Scientist: The target is a glutaredoxin domain-containing protein from candidate phyla bacteria: MSKITIYSTATCGYCKMLKSYLQSKDIDYDEKHADQDQKLAEELYEKSGQLGVPFTIIEKEDGTVEKVLGFDRNKINSVLGIA

The starting nanobody, numbered sequentially rather than by an antibody scheme, is: EVQLVESGGGLVQAGDSLRLSCTASGRSFSDFRTAWFRQAPGKEREFVSVIDLLLGRTDYADSVRGRFSISADSAKNTVYLQMNSLKPEDTAVYYCAVSETFLSFLPRSPEYYDHWGQGTQVTVSS

Predicted complex (target, then binder):
């Protein structure tokens, strides 16, 4: 089972759309609120090279780590095996 | 796969207006954030305007704000750039570009854009 982490902010429209999409597919995720914690904003920058959200890290059971910048339904589907 | 075709460029005088069109084939503009860039001779591509149809947001470079307007016609799968009060400094090849990456900010840098048209020349004489 994949572990999903989403970096987000409270005012991010595409973050809300991504969360709604995953919830509609009954997919669990953890959320890191980059607007509430400077260390999380620094973590976002270090891992993605920029401060825009959403930014999604997917850790698969086989140890593979995929990173998805922005709300990209097609890439999320491909990485997670959603038809 | 998406193909973008710009049209509407030409030679005009300072103070004139032009409307540029970017028509997409293969995919809908609702799948993208769409921007106009321009490139004058000897310069790098410069951001002009962007539209995000899903969230209903637009942005403009300071040099064109108040004079240019970006819009879309979903039925024709076309994005427009209305250019009013044109100046000689607006002379450039204008490019339509699209991004599949939907971020909290509207991207102004060319590296965020995945597909580009071939461009249409706009020349503004004094």
């Amino acid at each position: 089972m994949s572990k999903i982490t989403i970096y987000s902010t409270a005012t991010c429209g595409y973050c809300k759309m991504l969360k709604s999409y995953l919830q509609s597919k009954d997919i669990d995720y953890d959320e890191k609120h980059a607007d509430q914690d400077q260390k999380l904003a620094e973590e976002l920058y270090e891992k993605s090279g920029q401060l825009g959200v959403p930014f999604t890290i997917i850790e698969k059971e086989d140890g593979t780590v995929e990173k998805v910048l922005g709300f990209d339904r097609n890439k999320i589907n491909s990485v997670l095996g959603i038809a | 796969e998406v193909q973008l075709v710009e049209s509407g460029g030409g030679l005009v005088q300072a103070g004139d207006s032009l409307r540029l069109s970017c028509t997409a084939s293969g995919r809908s503009f609702s799948d993208f954030r769409t921007a106009w860039f321009r490139q004058a001779p000897g310069k790098e591509r410069e951001f002009v305007s962007v539209i995000d149809l899903l969230l209903g947001r637009t942005d403009y470079a300071d040099s064109v704000r108040g004079r240019f307007s970006i819009s879309a016609d979903s039925a024709k799968n076309t994005v427009y750039l209305q250019m009013n009060s044109l100046k000689p400094e607006d002379t450039a090849v204008y490019y339509c570009a699209v991004s599949e990456t939907f971020l909290s900010f509207l991207p102004r840098s060319p590296e965020y854009y995945d597909h580009w048209g071939q461009g249409t020349q706009v020349t503004v004489s004094s």

Where do they meet?

Colleague: The binder's CDR2 loop covers the target's helical Gly13 and Tyr14. CDR3 lies along target loops at Cys12, Gly52, Val53, Gly70 and Phe71, and reaches Leu69 on a strand. Every structure and outcome here is computed, not measured.

Scientist: Binder Leu103 packs against target Gly52, Leu69 and Gly70, while Ser104 touches Cys12 and hydrogen-bonds to Val53's backbone. Is L103G with S104A predicted to strengthen or weaken binding?

Colleague: Predicted to weaken it, with no reliable pose. Losing both a greasy side chain and a hydroxyl may loosen CDR3's grip.

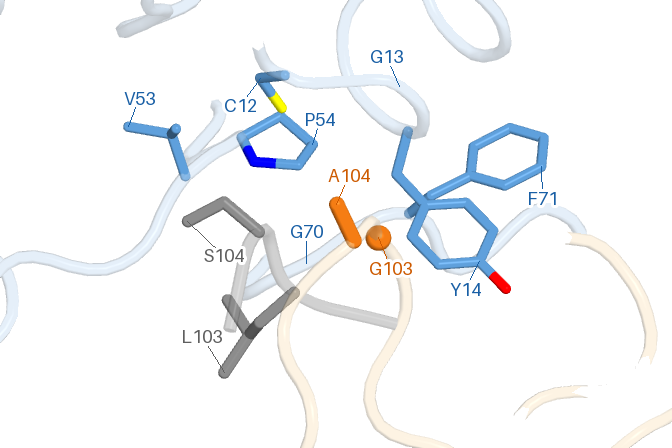
L103G and S104A on the earlier pose near target Cys12, Val53 and Gly70, with old side chains gray, new ones orange and target residues blue. Dashes in these pictures mark polar contacts in a single prediction; the text goes by what most predictions agree on, which may be fewer bonds.

Scientist: Binder Phe105 rests on target Gly52. What's the likely effect of F105M?

Colleague: Likely a loss in binding, and the placement becomes uncertain. Flexible methionine may cover the glycine's exposed backbone less steadily.

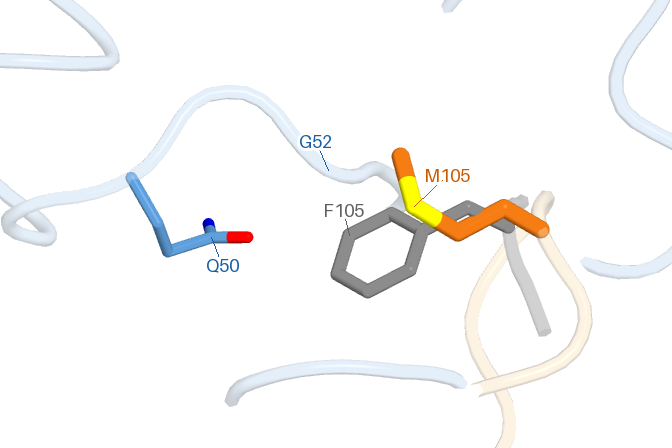
F105M beside target Gln50 and Gly52.

Scientist: Assess the affinity of S104L with Y112H. The serine bonds to target Val53, and the tyrosine grazes target Gln50.

Colleague: Likely to lose affinity, with no trustworthy pose. Leucine adds bulk and cannot make the hydroxyl's bond, though histidine could contribute.

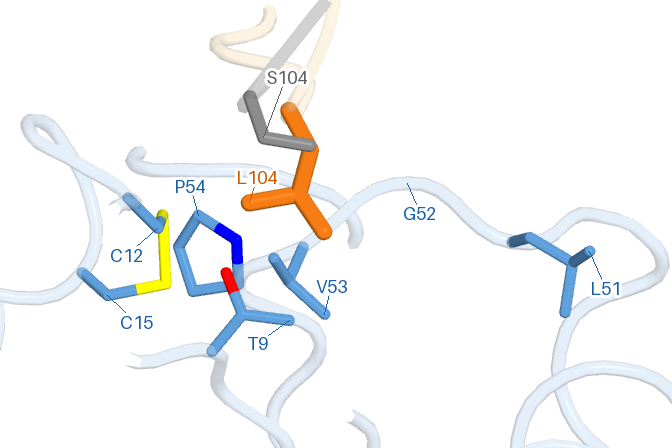
S104L on the earlier pose, near target Cys12 and Val53.

Scientist: Binder Arg27 brushes target Asn74, Leu55 covers target Gly13 and Tyr14, and Leu103 and Ser104 grip the target loops. Would you keep or drop R27T, L55I, L103A and S104E together?

Colleague: Drop them; predicted binding suffers and the pose is unresolved. Reduced packing and a charge in serine's spot are possible causes.

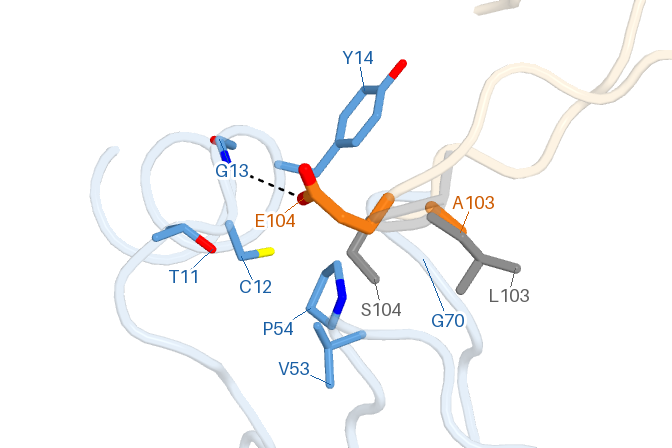
L103A and S104E near target Cys12, Val53 and Gly70.

Scientist: Binder Asp52 hydrogen-bonds to target Tyr14, Leu54 leans on it and Arg57 skims it, while Leu103 meets target Leu69. How would D52M, L54M, R57N and L103F change engagement?

Colleague: They weaken predicted engagement, leaving no dependable pose. Losing aspartate's bond may matter, but the changes can't be separated.

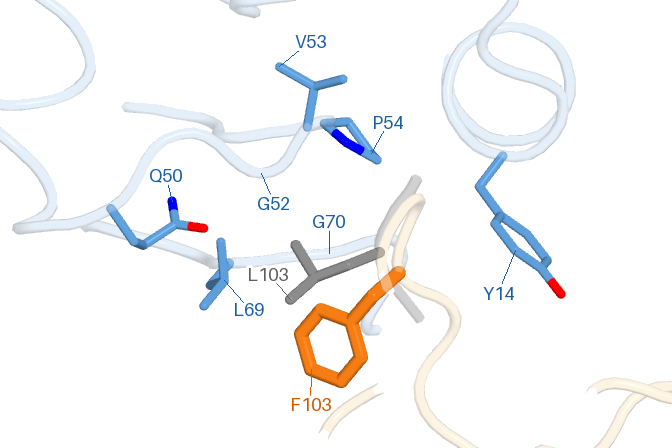
L103F near target Gly52, Leu69 and Gly70.

Scientist: Binder Phe102 contacts target Tyr14 and Phe71, pairing backbones with the latter. Take F102I with R27A, L54M and L55I, whose original residues touch target Asn74, Tyr14 and Gly13. Stronger or weaker?

Colleague: Weaker, by prediction, and the docking is uncertain. Reshaping three neighbours of Tyr14 may spoil the fit.

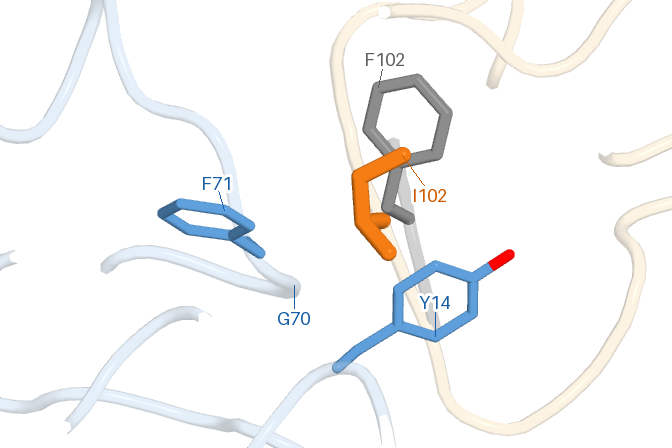
F102I beside target Tyr14 and Phe71.

Scientist: Binder Leu55 and Phe102 both pack against target Tyr14. Is L55M with F102K predicted to strengthen or weaken binding?

Colleague: Predicted to strengthen it greatly, so this becomes the working design. Met55 still covers target Gly13 and Tyr14, and Lys102 retains phenylalanine's contacts and backbone bond. Unbranched chains may settle better around the tyrosine, but the contacts don't explain the gain or apportion credit.

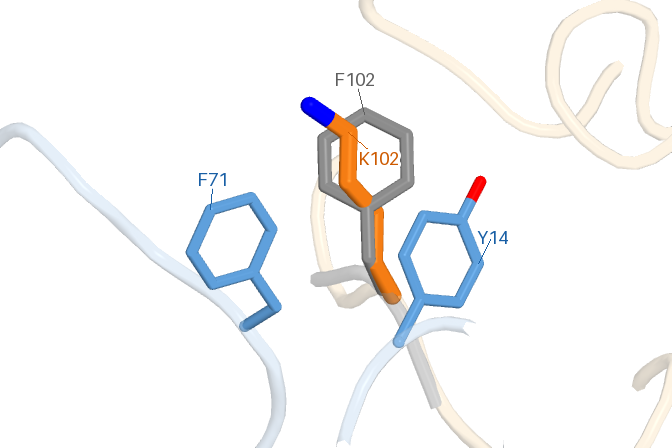
F102K beside target Tyr14 and Phe71.

Scientist: Binder Asp52 touches and hydrogen-bonds to target Tyr14. What's the likely effect of D52F alone?

Colleague: Likely a large loss in binding, with no credible pose. Phenylalanine cannot accept that bond and may crowd the tyrosine.

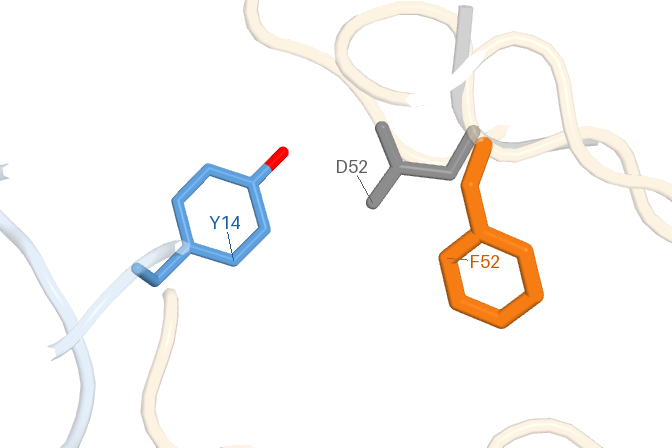
D52F on the earlier pose, beside target Tyr14.

Scientist: Assess M55L, T101I, K102F and F105Y. Currently binder Met55 and Lys102 meet target Tyr14, Thr101 touches target Leu69, and Phe105 covers target Gly52.

Colleague: Likely to lose a lot of affinity. Ile101 and Phe102 preserve contacts and Tyr105 bonds to target Gln50, but Leu55 misses target Gly13. Binder Glu100 bonds to target Asn74 while nearing the like-charged Asp72. Undoing the earlier successful pair is a plausible cause.

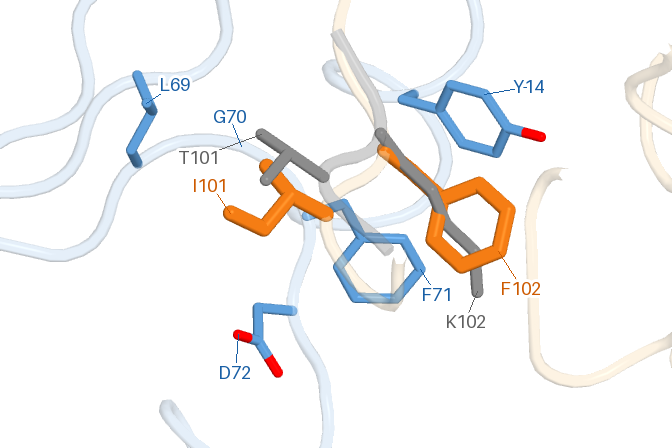
K102F and T101I near target Tyr14, Leu69 and Phe71.

Scientist: Binder Thr101 packs against target Leu69. Keep or drop T101S?

Colleague: Drop it; predicted binding suffers. Serine trades that packing for a bond to Leu69's backbone, and binder Leu103 loses a contact with target Val53. Nonpolar contact seems more valuable here.

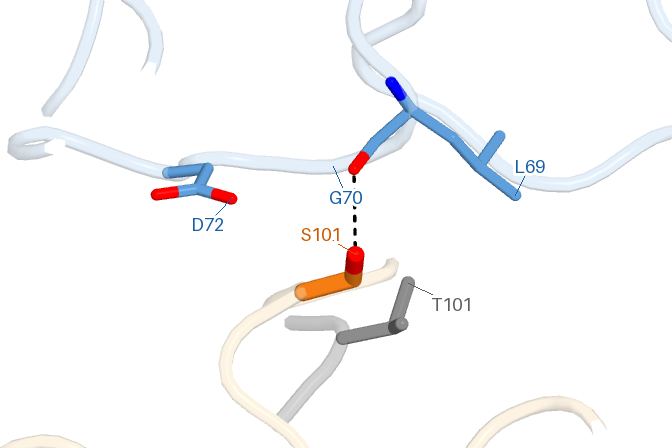
T101S beside target Leu69 and Gly70.

Scientist: Binder Arg33, in CDR1, only grazes target Tyr14. How would R33L change engagement?

Colleague: It strengthens predicted engagement and joins the working design. Leu33 makes no steady target contact, so the benefit is probably indirect. Binder Met55 now reaches target Met17, and Glu100 bonds to target Asn74, although close to Asp72.

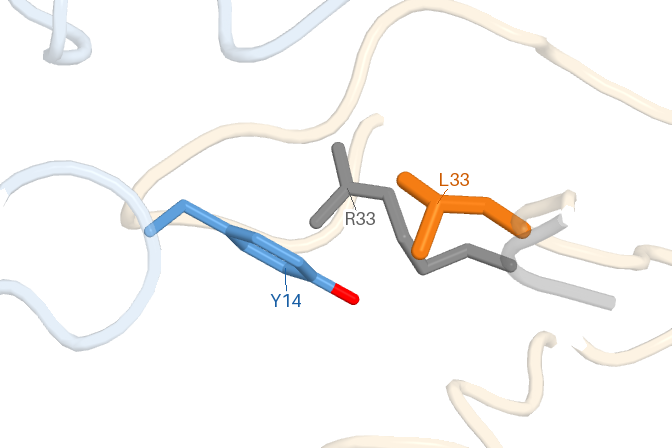
R33L near target Tyr14.

Scientist: Binder Thr101, Lys102, Ser104 and Phe105 touch target Leu69, Phe71, Val53 and Gly52, respectively. With T101Y, K102W, S104V and F105Y, is binding stronger or weaker?

Colleague: Much weaker in the prediction, without a convincing pose. The added bulk may keep the backbones from pairing, and serine's hydroxyl is gone.

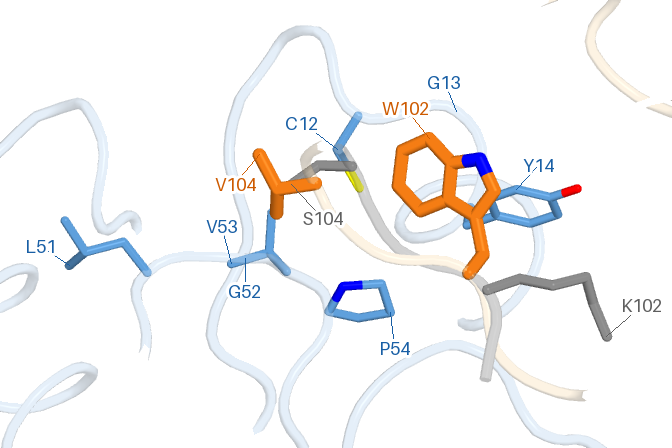
K102W and S104V on the earlier pose, near target Tyr14 and Val53.

Scientist: Binder Glu100 sits by target Asp72 and Asn74, Thr101 and Leu103 share target Leu69, and Phe105 covers target Gly52. Are E100P, T101I, L103M and F105V predicted to strengthen or weaken binding?

Colleague: Predicted to strengthen it, and all four enter the working design. Pro100 packs against target Asp72, giving up the Asn74 bond. Binder Ile101, Met103 and now Tyr112 touch Leu69, and Val105 stays on Gly52. Met103 lacks leucine's contacts with target Val53 and Gly70, and Lys102 stops packing against Phe71. Relieving charge repulsion may help, though no change is isolated.

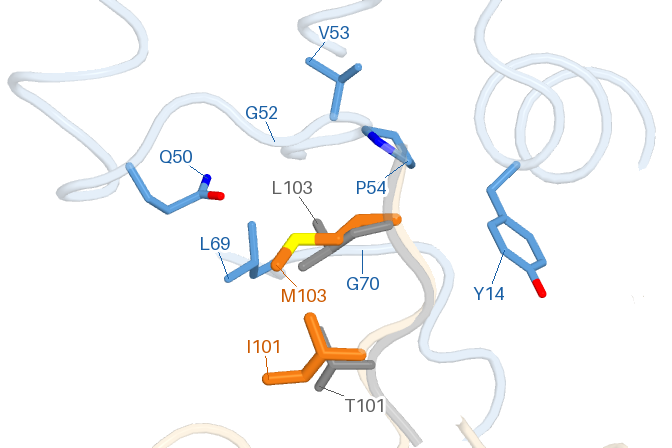
L103M and T101I near target Gly52 and Leu69.

Scientist: Binder Arg27 brushes target Asn74, and Ser109 has no lasting contact. What's the likely effect of R27K with S109G?

Colleague: Likely no real change in binding, so the working design stands. Neither new residue steadily touches the target, suggesting both are peripheral.

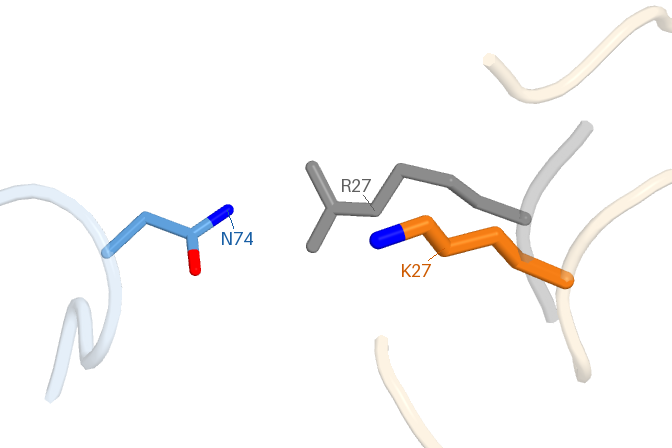
R27K near target Asn74.

Scientist: Assess L54V, M55I, P100R and S104L. Binder Leu54 packs against target Tyr14 and Met17, Met55 against Gly13 and Tyr14, and Pro100 against Asp72, while Ser104 bonds to Val53.

Colleague: Likely to lose much affinity, with the pose in doubt. Arginine could pair with Asp72, but losing the hydroxyl and reshaping CDR2 may outweigh that.

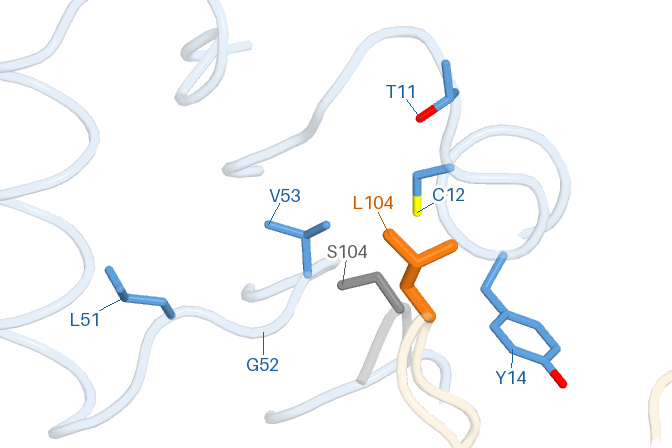
S104L near target Cys12 and Val53.

Scientist: Binder Asp52 bonds to target Tyr14, Arg57 skims it, Ile101 touches target Leu69, and Val105 covers target Gly52. Keep or drop D52T, R57K, I101L and V105I?

Colleague: Drop them; predicted binding suffers badly. Thr52 hardly reaches Tyr14, and Lys57 has no steady contact. Leu101 holds Leu69, Ile105 adds target Leu51 and Lys102 regains Phe71, but binder Pro100, Met103 and Tyr112 each lose a contact. The missing aspartate bond is a likely contributor.

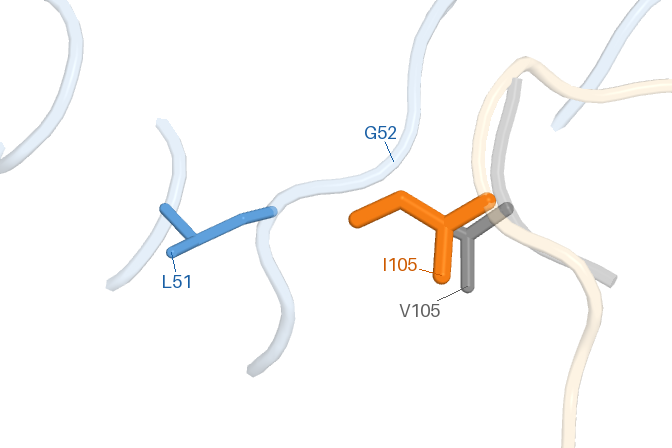
V105I beside target Leu51 and Gly52.

Scientist: Which design comes out best overall?

Colleague: The one carrying R33L, L55M, E100P, T101I, F102K, L103M and F105V. Its predicted binding far exceeds the start's, and its modelled interface is confident: EVQLVESGGGLVQAGDSLRLSCTASGRSFSDFLTAWFRQAPGKEREFVSVIDLLMGRTDYADSVRGRFSISADSAKNTVYLQMNSLKPEDTAVYYCAVSPIKMSVLPRSPEYYDHWGQGTQVTVSS

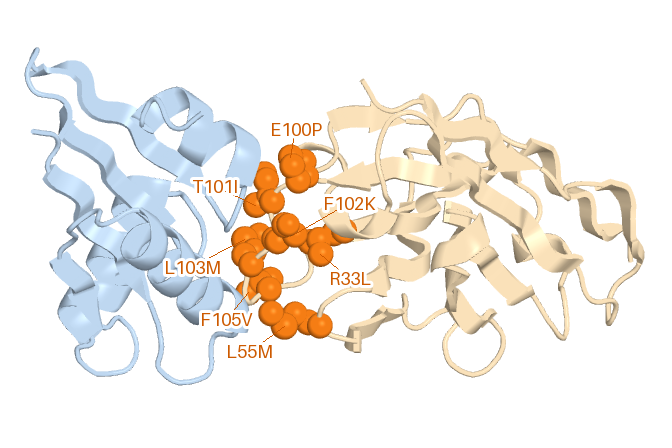
The final complex, with the target pale blue, the binder pale orange and changed side chains as orange spheres.

Scientist: So what does this target want?

Colleague: Around target Tyr14, the predictions favor a hydrogen-bonding aspartate at binder position 52, leucine at 54, and long, flexible methionine and lysine at 55 and 102. CDR3 should pair backbones with target Phe71 and Val53 through positions 102 and 104, keeping serine's small hydroxyl at 104. Nonpolar side chains at 101 and 103 suit target Leu69, helped by binder Tyr112. Valine at 105 and uncharged proline at 100 work in combination, and leucine at 33 seems to help indirectly.

The predictions argue against replacing binder Asp52, using serine at 101 or methionine at 105, and crowding CDR3 with large rings. Every variant replacing Ser104 also fares worse, though always alongside other changes.